Mutating a nanobody against Capsicum glutathione transferase

The target is glutathione transferase from Capsicum: MTTSSVKLLGVWASPYVNRVEIALKIKSIESEFIQENMLNKSELLLKSNPVYKKIPVLFHDEKPICESLVILQHIDEAWPSGPSILPSDPYDRAIARFWASYIDEKWYPLIVDFTNAEGKEAKAAVQEKMSEGNLLLEEAFIKISKGKSFFGGDRIGYLDIVLGSLLGWVKAIEMMNETKILDEIKMPSLAEWDGRFCMDNVVKDIIPQPEKLVEVYRKYINRKKATSN

The starting nanobody (VHH), numbered sequentially along its chain: EVQLVESGGGLVQPGRSLTLSCAASGFTVRYATMGWYRQAPGKQRELVALIDLLGTYYADSVKGRFTISRDNAKNSIYLQMNSLRPEDTALYYCAKVDMTLKHGQLDLEFYWGQGTQVTVSS

Folding the sequences together gives this model.
Amino acid sequence: MTTSSVKLLGVWASPYVNRVEIALKIKSIESEFIQENMLNKSELLLKSNPVYKKIPVLFHDEKPICESLVILQHIDEAWPSGPSILPSDPYDRAIARFWASYIDEKWYPLIVDFTNAEGKEAKAAVQEKMSEGNLLLEEAFIKISKGKSFFGGDRIGYLDIVLGSLLGWVKAIEMMNETKILDEIKMPSLAEWDGRFCMDNVVKDIIPQPEKLVEVYRKYINRKKATSN
Amino acid sequence: EVQLVESGGGLVQPGRSLTLSCAASGFTVRYATMGWYRQAPGKQRELVALIDLLGTYYADSVKGRFTISRDNAKNSIYLQMNSLRPEDTALYYCAKVDMTLKHGQLDLEFYWGQGTQVTVSS
């Protein structure tokens, strides 16, 4: 029995692919997962996303849609009878998109920069910027959740998916650097939210465990062809 | 500036042992992802061993024979190579491997030493 054709081109360890998987599960949409090899990009990927040549790519009735944040909005619009992902109010939608942009363009890159900061002084400087960003996200969670369990209120919504899908890699980075990024003393509401998000039945089988992601990272290093300088 | 200086290569007979050293400067090896790579003539450079804060990883071809280690006080890594075989003949490189993020996708950046030659022959 086939209704709509939905295929997802991705890699299981990608947090951006995980965003799409969660959204599809929220909408109760069955999809075919097509495993990509980013070390030898397929003809399918190069044809379907010639601009960025990146996963995820969602095929909805054979039509490709690229970029995880764009795909989330498409899923919400294309299947409106399922649970809503974005808020209905235009201002609330704008605020959700603003914080998604901040997370992807500022917050997450700072965390990766920490792994490459050299020496105690440089690491401390990046940690200070991370602490500022963490405080901003803590305040945003308190304002947007309005005392409820998630950014989306009583259920997982857009910002929960955007931020929460990064948590596996954030924790893998914590492990690899012997540090704490999600600090329950400085950001108690987000720390509690992290626990609620990761245990949610929609999420728990999609977001990989941090230990597995460390293994994926090491295997990626092993498989990547090193270029001569 | 990241600098890596390998030493300890040479000509050895099959079955013998050799220790390679890599002195690092411009960063602290304790928190770095470090590796030994090798390149045989006409072949691509391949990972031999990797060390990070959480442990070690080895290519299948060297498991049980090679050991990577770190000395944080000397800011150095080592490769102990036991039971050497002719197929271990290669130019051996020390590497620092950085995680990068571009357009939301994790990738790698490599910093290399100049290499030290290991030749295993009768």

Every structure and binding outcome described here is a computational prediction, not a measurement.

L101P+F110L, with both mutations in CDR3, ranks far lower than the starting nanobody, which stays as the template. In the template, L101 lies against target Y108, P109 and V112, and F110 rests on target K224. The mutant has no reliably predicted binding position. Proline may distort the loop, and leucine may cover the lysine less well than a ring does, but their effects cannot be separated.

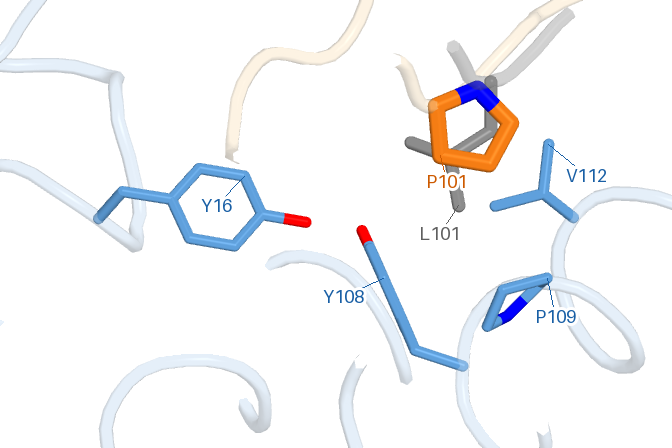
L101P beside target Y16, Y108, P109 and V112, with the old side chain in gray, the new one in orange and target residues in blue. Dashes in these pictures mark polar contacts in a single prediction; the text goes by what most predictions agree on, which may be fewer bonds.

D52W+F110Y is predicted to weaken binding greatly. Binder D52 in CDR2 forms a salt bridge with target R218, and tryptophan replaces that charge with bulk. F110Y adds a hydroxyl to the ring beside target K224. The lost charge pair is a plausible cause, but the modelled complex is too uncertain to read and neither mutation is isolated.

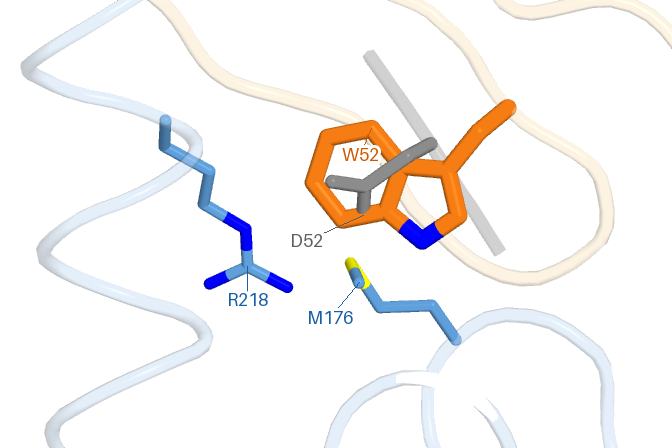
D52W with target M176 and R218.

L53S, in CDR2, ranks lower. Leucine lies along target M176, N177 and E178, whereas serine makes a hydrogen bond to the M176 backbone. Framework Q44 also loses contact with target K225. The new polar bond apparently does not make up for the surface that leucine covers.

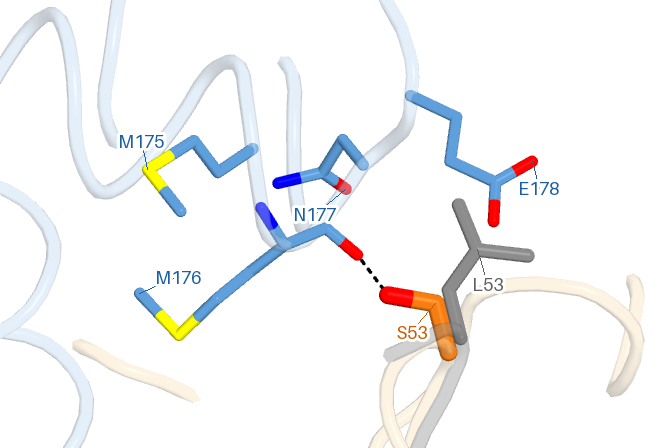
L53S with target M175, M176, N177 and E178.

M99V is predicted to be severely damaging. This CDR3 methionine reaches target V112, I173 and Y217, while its backbone hydrogen-bonds to target N116. The valine design cannot be placed on the target with confidence. Valine is also hydrophobic, but it is short and branches next to the backbone, so the site probably needs length and flexibility as well.

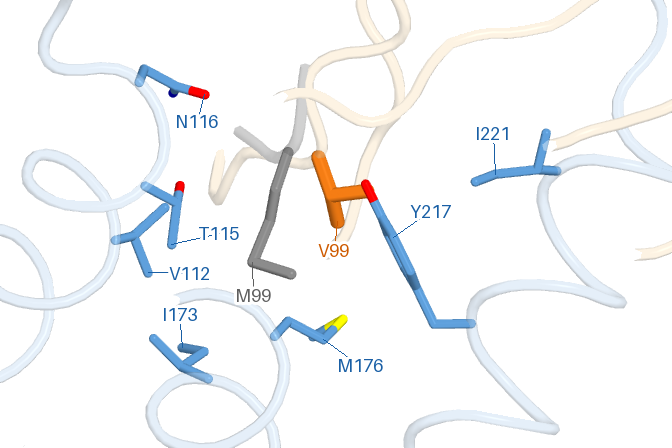
M99V, overlaid on the template's pose, with target V112, T115, N116, I173, M176, Y217 and I221.

D98N, in CDR3, is predicted to strengthen binding and becomes the template. Both aspartate and asparagine sit against target N116, and neighbouring binder M99 gains a backbone hydrogen bond to target Y217. Removing the charge while keeping the shape may let this stretch of the loop settle more favorably.

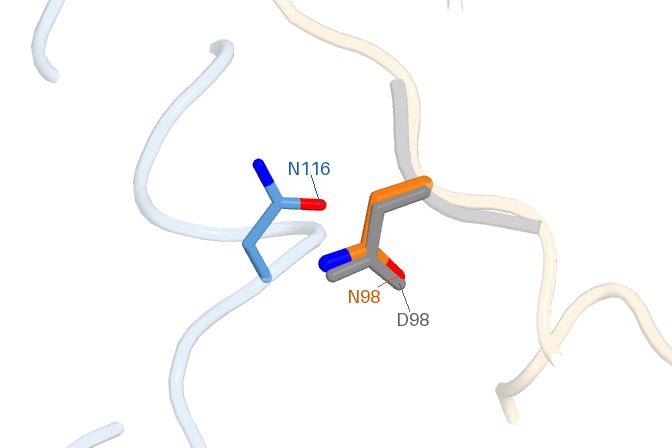
D98N next to target N116.

Q105F is expected to reduce affinity and is not kept. The CDR3 glutamine touches target K54 and hydrogen-bonds to the backbone of I55. Phenylalanine instead occupies a largely nonpolar patch of target V11, A13, S14, M38 and Y220, and binder T33, G104 and L106 gain hydrogen bonds. However, binder M99 loses its contact with target I173 and its bond to Y217, and binder L101 leaves target P109. The ring seems to gain its place at some cost to the rest of the loop.

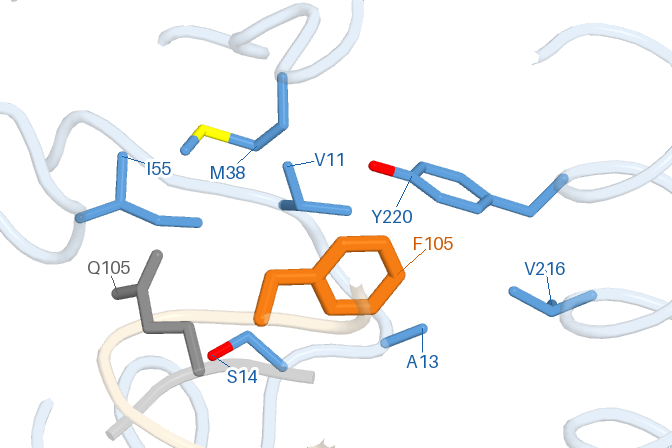
Q105F among target V11, A13, S14, M38, I55, V216 and Y220.

Y31R, in CDR1, is predicted to be tolerated, ranking about level with the template, which is retained. Tyrosine's contact with target N177 gives way to a salt bridge with target E178, and binder H103 picks up contact with target K54. The trade appears even, perhaps because binder R30 already offers E178 a positive partner.

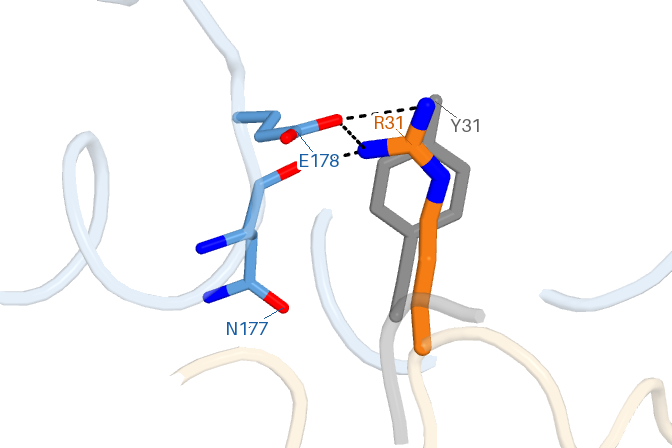
Y31R with target N177 and E178.

K102D ranks higher and joins D98N in the template. In the preceding template, this CDR3 lysine has no persistent target partner, while aspartate forms a salt bridge with target K54. Binder H103 gains contacts with target Y52 and K54 and a hydrogen bond to E67, although backbone bonds from binder M99 and H103 are lost. Turning a like charge near K54 into an opposite one is the likely benefit.

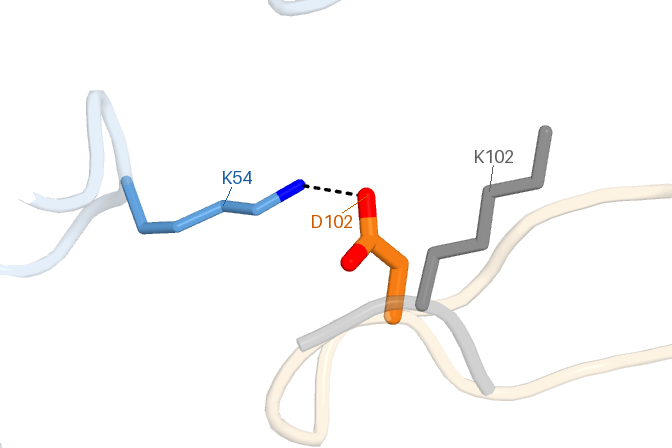
K102D beside target K54.

With L106Y in CDR3, binding is predicted to weaken sharply. Tyrosine touches target W169 just as leucine does, but other contacts disappear: binder M99 with target I173, binder Q44 with target K225, and the hydrogen bond from binder H103 to target E67. The larger, more polar ring may push the loop out of position.

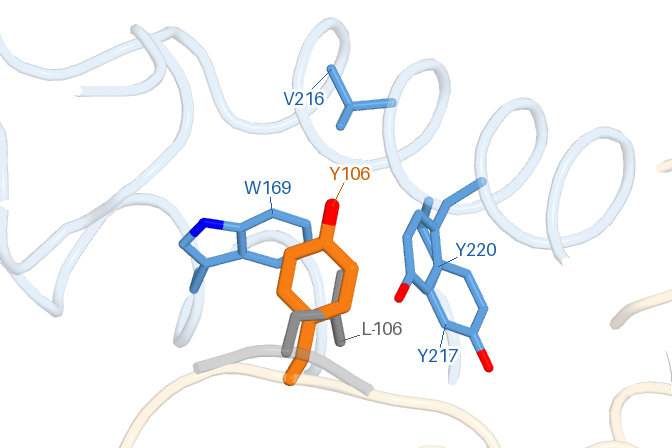
L106Y with target W169, V216, Y217 and Y220.

V97P ranks far lower. Valine, near the start of CDR3, rests against target I221, and the proline design yields no dependable model of the complex. Proline restricts the backbone and removes its amide hydrogen, which could disturb the base of the whole loop.

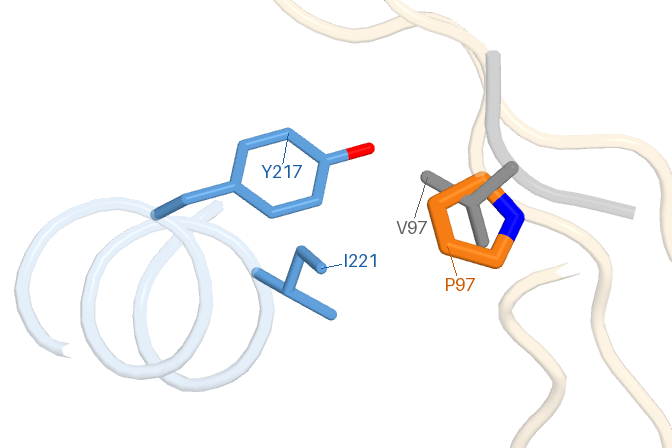
V97P near target Y217 and I221.

L106S is predicted to be damaging. Serine gives up leucine's contact with target W169 and finds no stable replacement. Binder M99 loses target I173 and binder H103 loses target E67, though binder Y31 and D102 gain contacts. Since a small polar residue and a large aromatic one both rank below leucine, this position seems to suit a medium-sized aliphatic side chain.

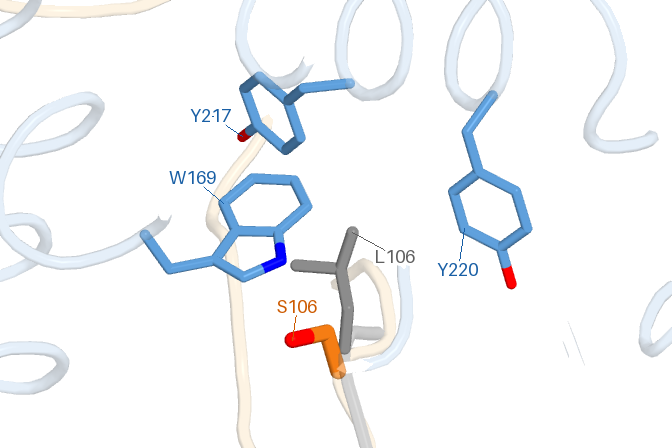
L106S with target W169, Y217 and Y220.

L101F is expected to reduce affinity substantially. Phenylalanine keeps leucine's contacts with target Y108 and V112 but exchanges P109 for W169. Binder M99 also shifts from target V112 toward W169, and binder G104 loses its backbone hydrogen bond to target Y16. Despite some gains elsewhere, the ring probably crowds a space that leucine already fits.

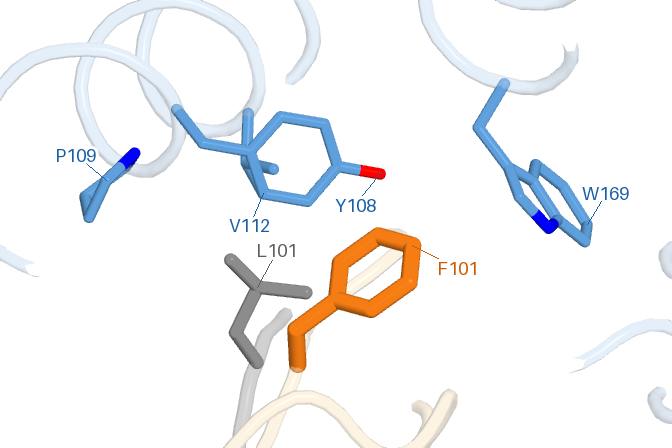
L101F with target Y108, P109, V112 and W169.

The pair L53S+Q105M ranks far below the template. Serine again trades side-chain packing, here on target N177 and E178, for a bond to the M176 backbone. Methionine keeps glutamine's contact with target K54 and adds I55. The salt bridge from binder R30 to target E178 breaks, and binder H103 leaves target E67. L53S ranks lower by itself on an earlier template, so it probably contributes, but the share of Q105M is unknown.

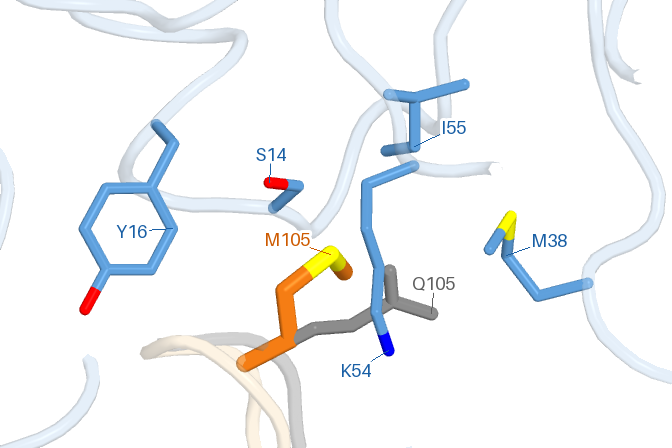
Q105M with target S14, Y16, M38, K54 and I55.

D102S is predicted to weaken binding, so the aspartate stays. Serine loses the salt bridge to target K54 and has no lasting contact of its own. Binder H103 regains a backbone bond to K54 but loses its contact with target Y52 and its bond to E67, and binder M99 leaves target V112. This suggests that the benefit of K102D involves the negative charge itself, beyond the removal of lysine.

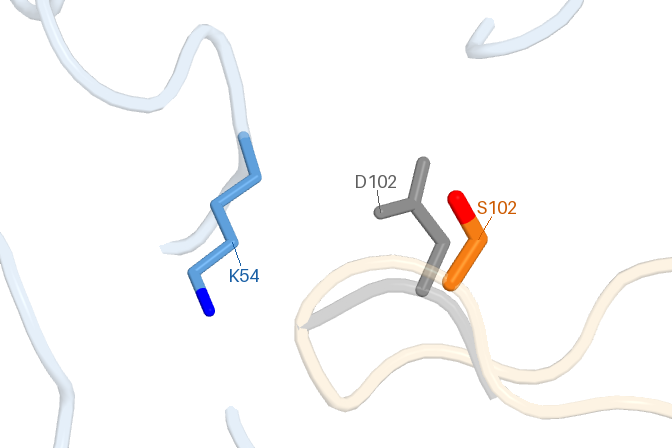
D102S beside target K54.

L53K+Y57E, both in CDR2, ranks lower. Lysine keeps leucine's contact with target E178 but not N177, and glutamate swaps tyrosine's contact with target N222 for a salt bridge to target R218. Binder R30 loses its bridge to E178, and binder Q44 loses target K225. The added charges may compete with existing pairs, though neither mutation can be blamed alone.

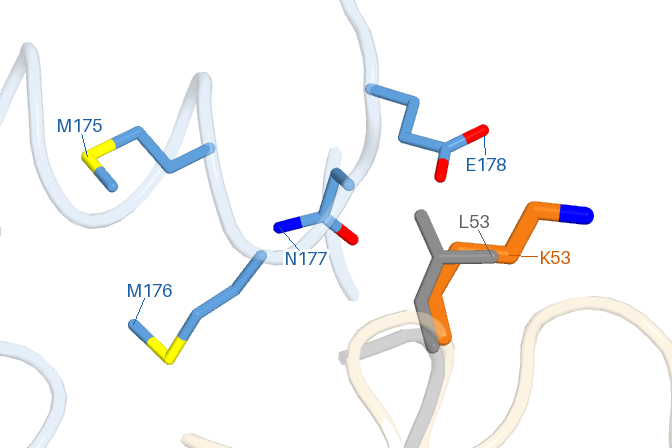
L53K with target M175, M176, N177 and E178.

G26P+Q105W is expected to enhance affinity and becomes the template. Position 26 in CDR1 only grazes target E118 as glycine, and E118 and G119 as proline. Position 105 leaves target K54, and the tryptophan spreads across target V11, A13, S14, M38, W169, V216 and Y220. Binder Y31 gains target N177 and a hydrogen bond to E178, while binder M99 exchanges target I173 for W169. Binder D102 loses its salt bridge, and binder H103 loses target Y52.

Burial of the tryptophan is the likeliest explanation, and its reach to target W169 and V216 may be what distinguishes it from phenylalanine. However, Q105F is made on a template without K102D, and no design separates Q105W from G26P, so the gain belongs to the pair.

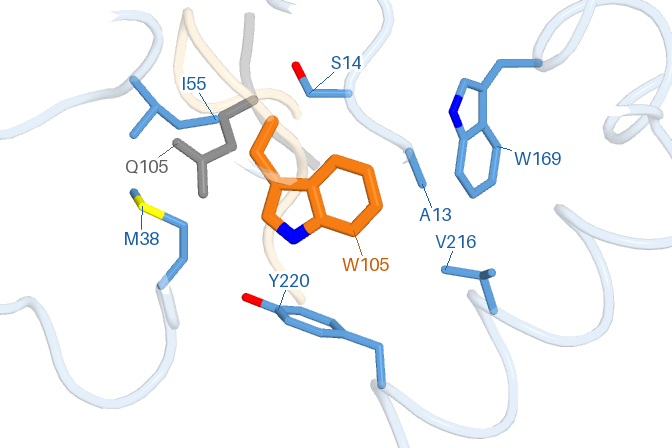
Q105W among target A13, S14, M38, I55, W169, V216 and Y220.

L54A, in CDR2, is predicted to be highly damaging and is not kept. Leucine covers a hydrophobic patch of target M175, M176 and V214, whereas alanine is left with a backbone hydrogen bond to target R218. Binder Y31 loses its bond to target E178, and binder H103 loses target K54. A methyl group is presumably too small to fill the patch.

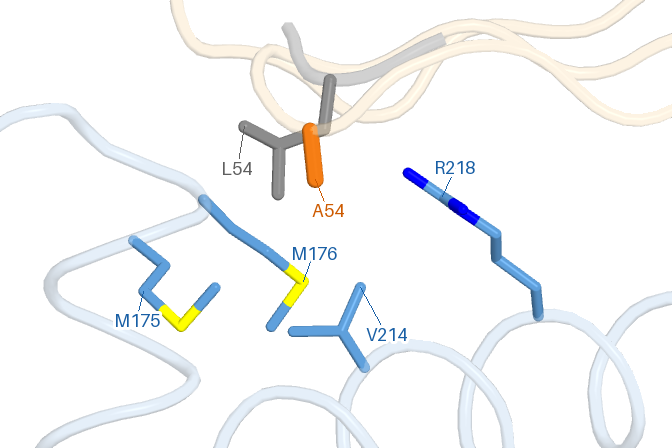
L54A with target M175, M176, V214 and R218.

The best design overall is G26P+D98N+K102D+Q105W, which ranks far higher than the start and has a confidently predicted interface: EVQLVESGGGLVQPGRSLTLSCAASPFTVRYATMGWYRQAPGKQRELVALIDLLGTYYADSVKGRFTISRDNAKNSIYLQMNSLRPEDTALYYCAKVNMTLDHGWLDLEFYWGQGTQVTVSS

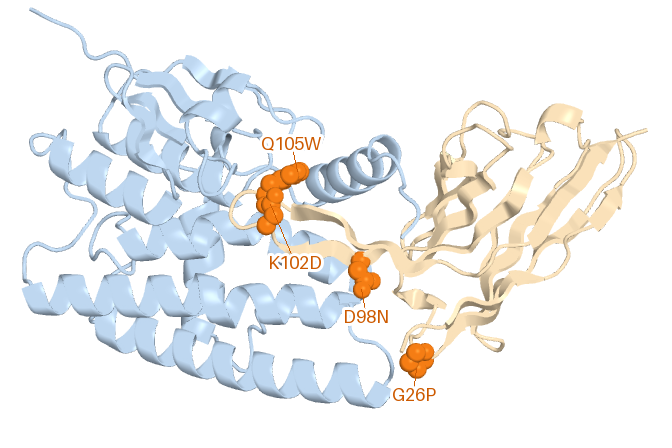
The whole final complex, with the target in pale blue, the binder in pale orange and side chains that differ from the start as orange spheres.

For this target, the predictions favor a closely fitted hydrophobic CDR3. They prefer a long, flexible M99 against target V112, W169 and Y217, leucine at 101 against target Y108, P109 and V112, and leucine at 106 against target W169, Y217 and Y220. Tryptophan at 105, introduced together with P26, fills the patch around target V11, M38 and V216. In CDR2, the favored residues are leucines at 53 and 54, covering target M175 to E178 and V214.

Around this core, the predictions prefer neutral asparagine at 98 and aspartate at 102, although the latter's salt bridge is absent from the final model. That model pairs binder R30, D52 and D107 with target E178, R218 and K224 respectively, but none of these pairs is tested alone. Position 31 accepts tyrosine or arginine. The predictions argue against shrinking binder residues 53, 54, 99 or 106, placing phenylalanine at 101 or 105 or tyrosine at 106, and introducing proline at 97 or, less certainly, 101. A new hydrogen bond or salt bridge is generally not predicted to repay lost hydrophobic packing here.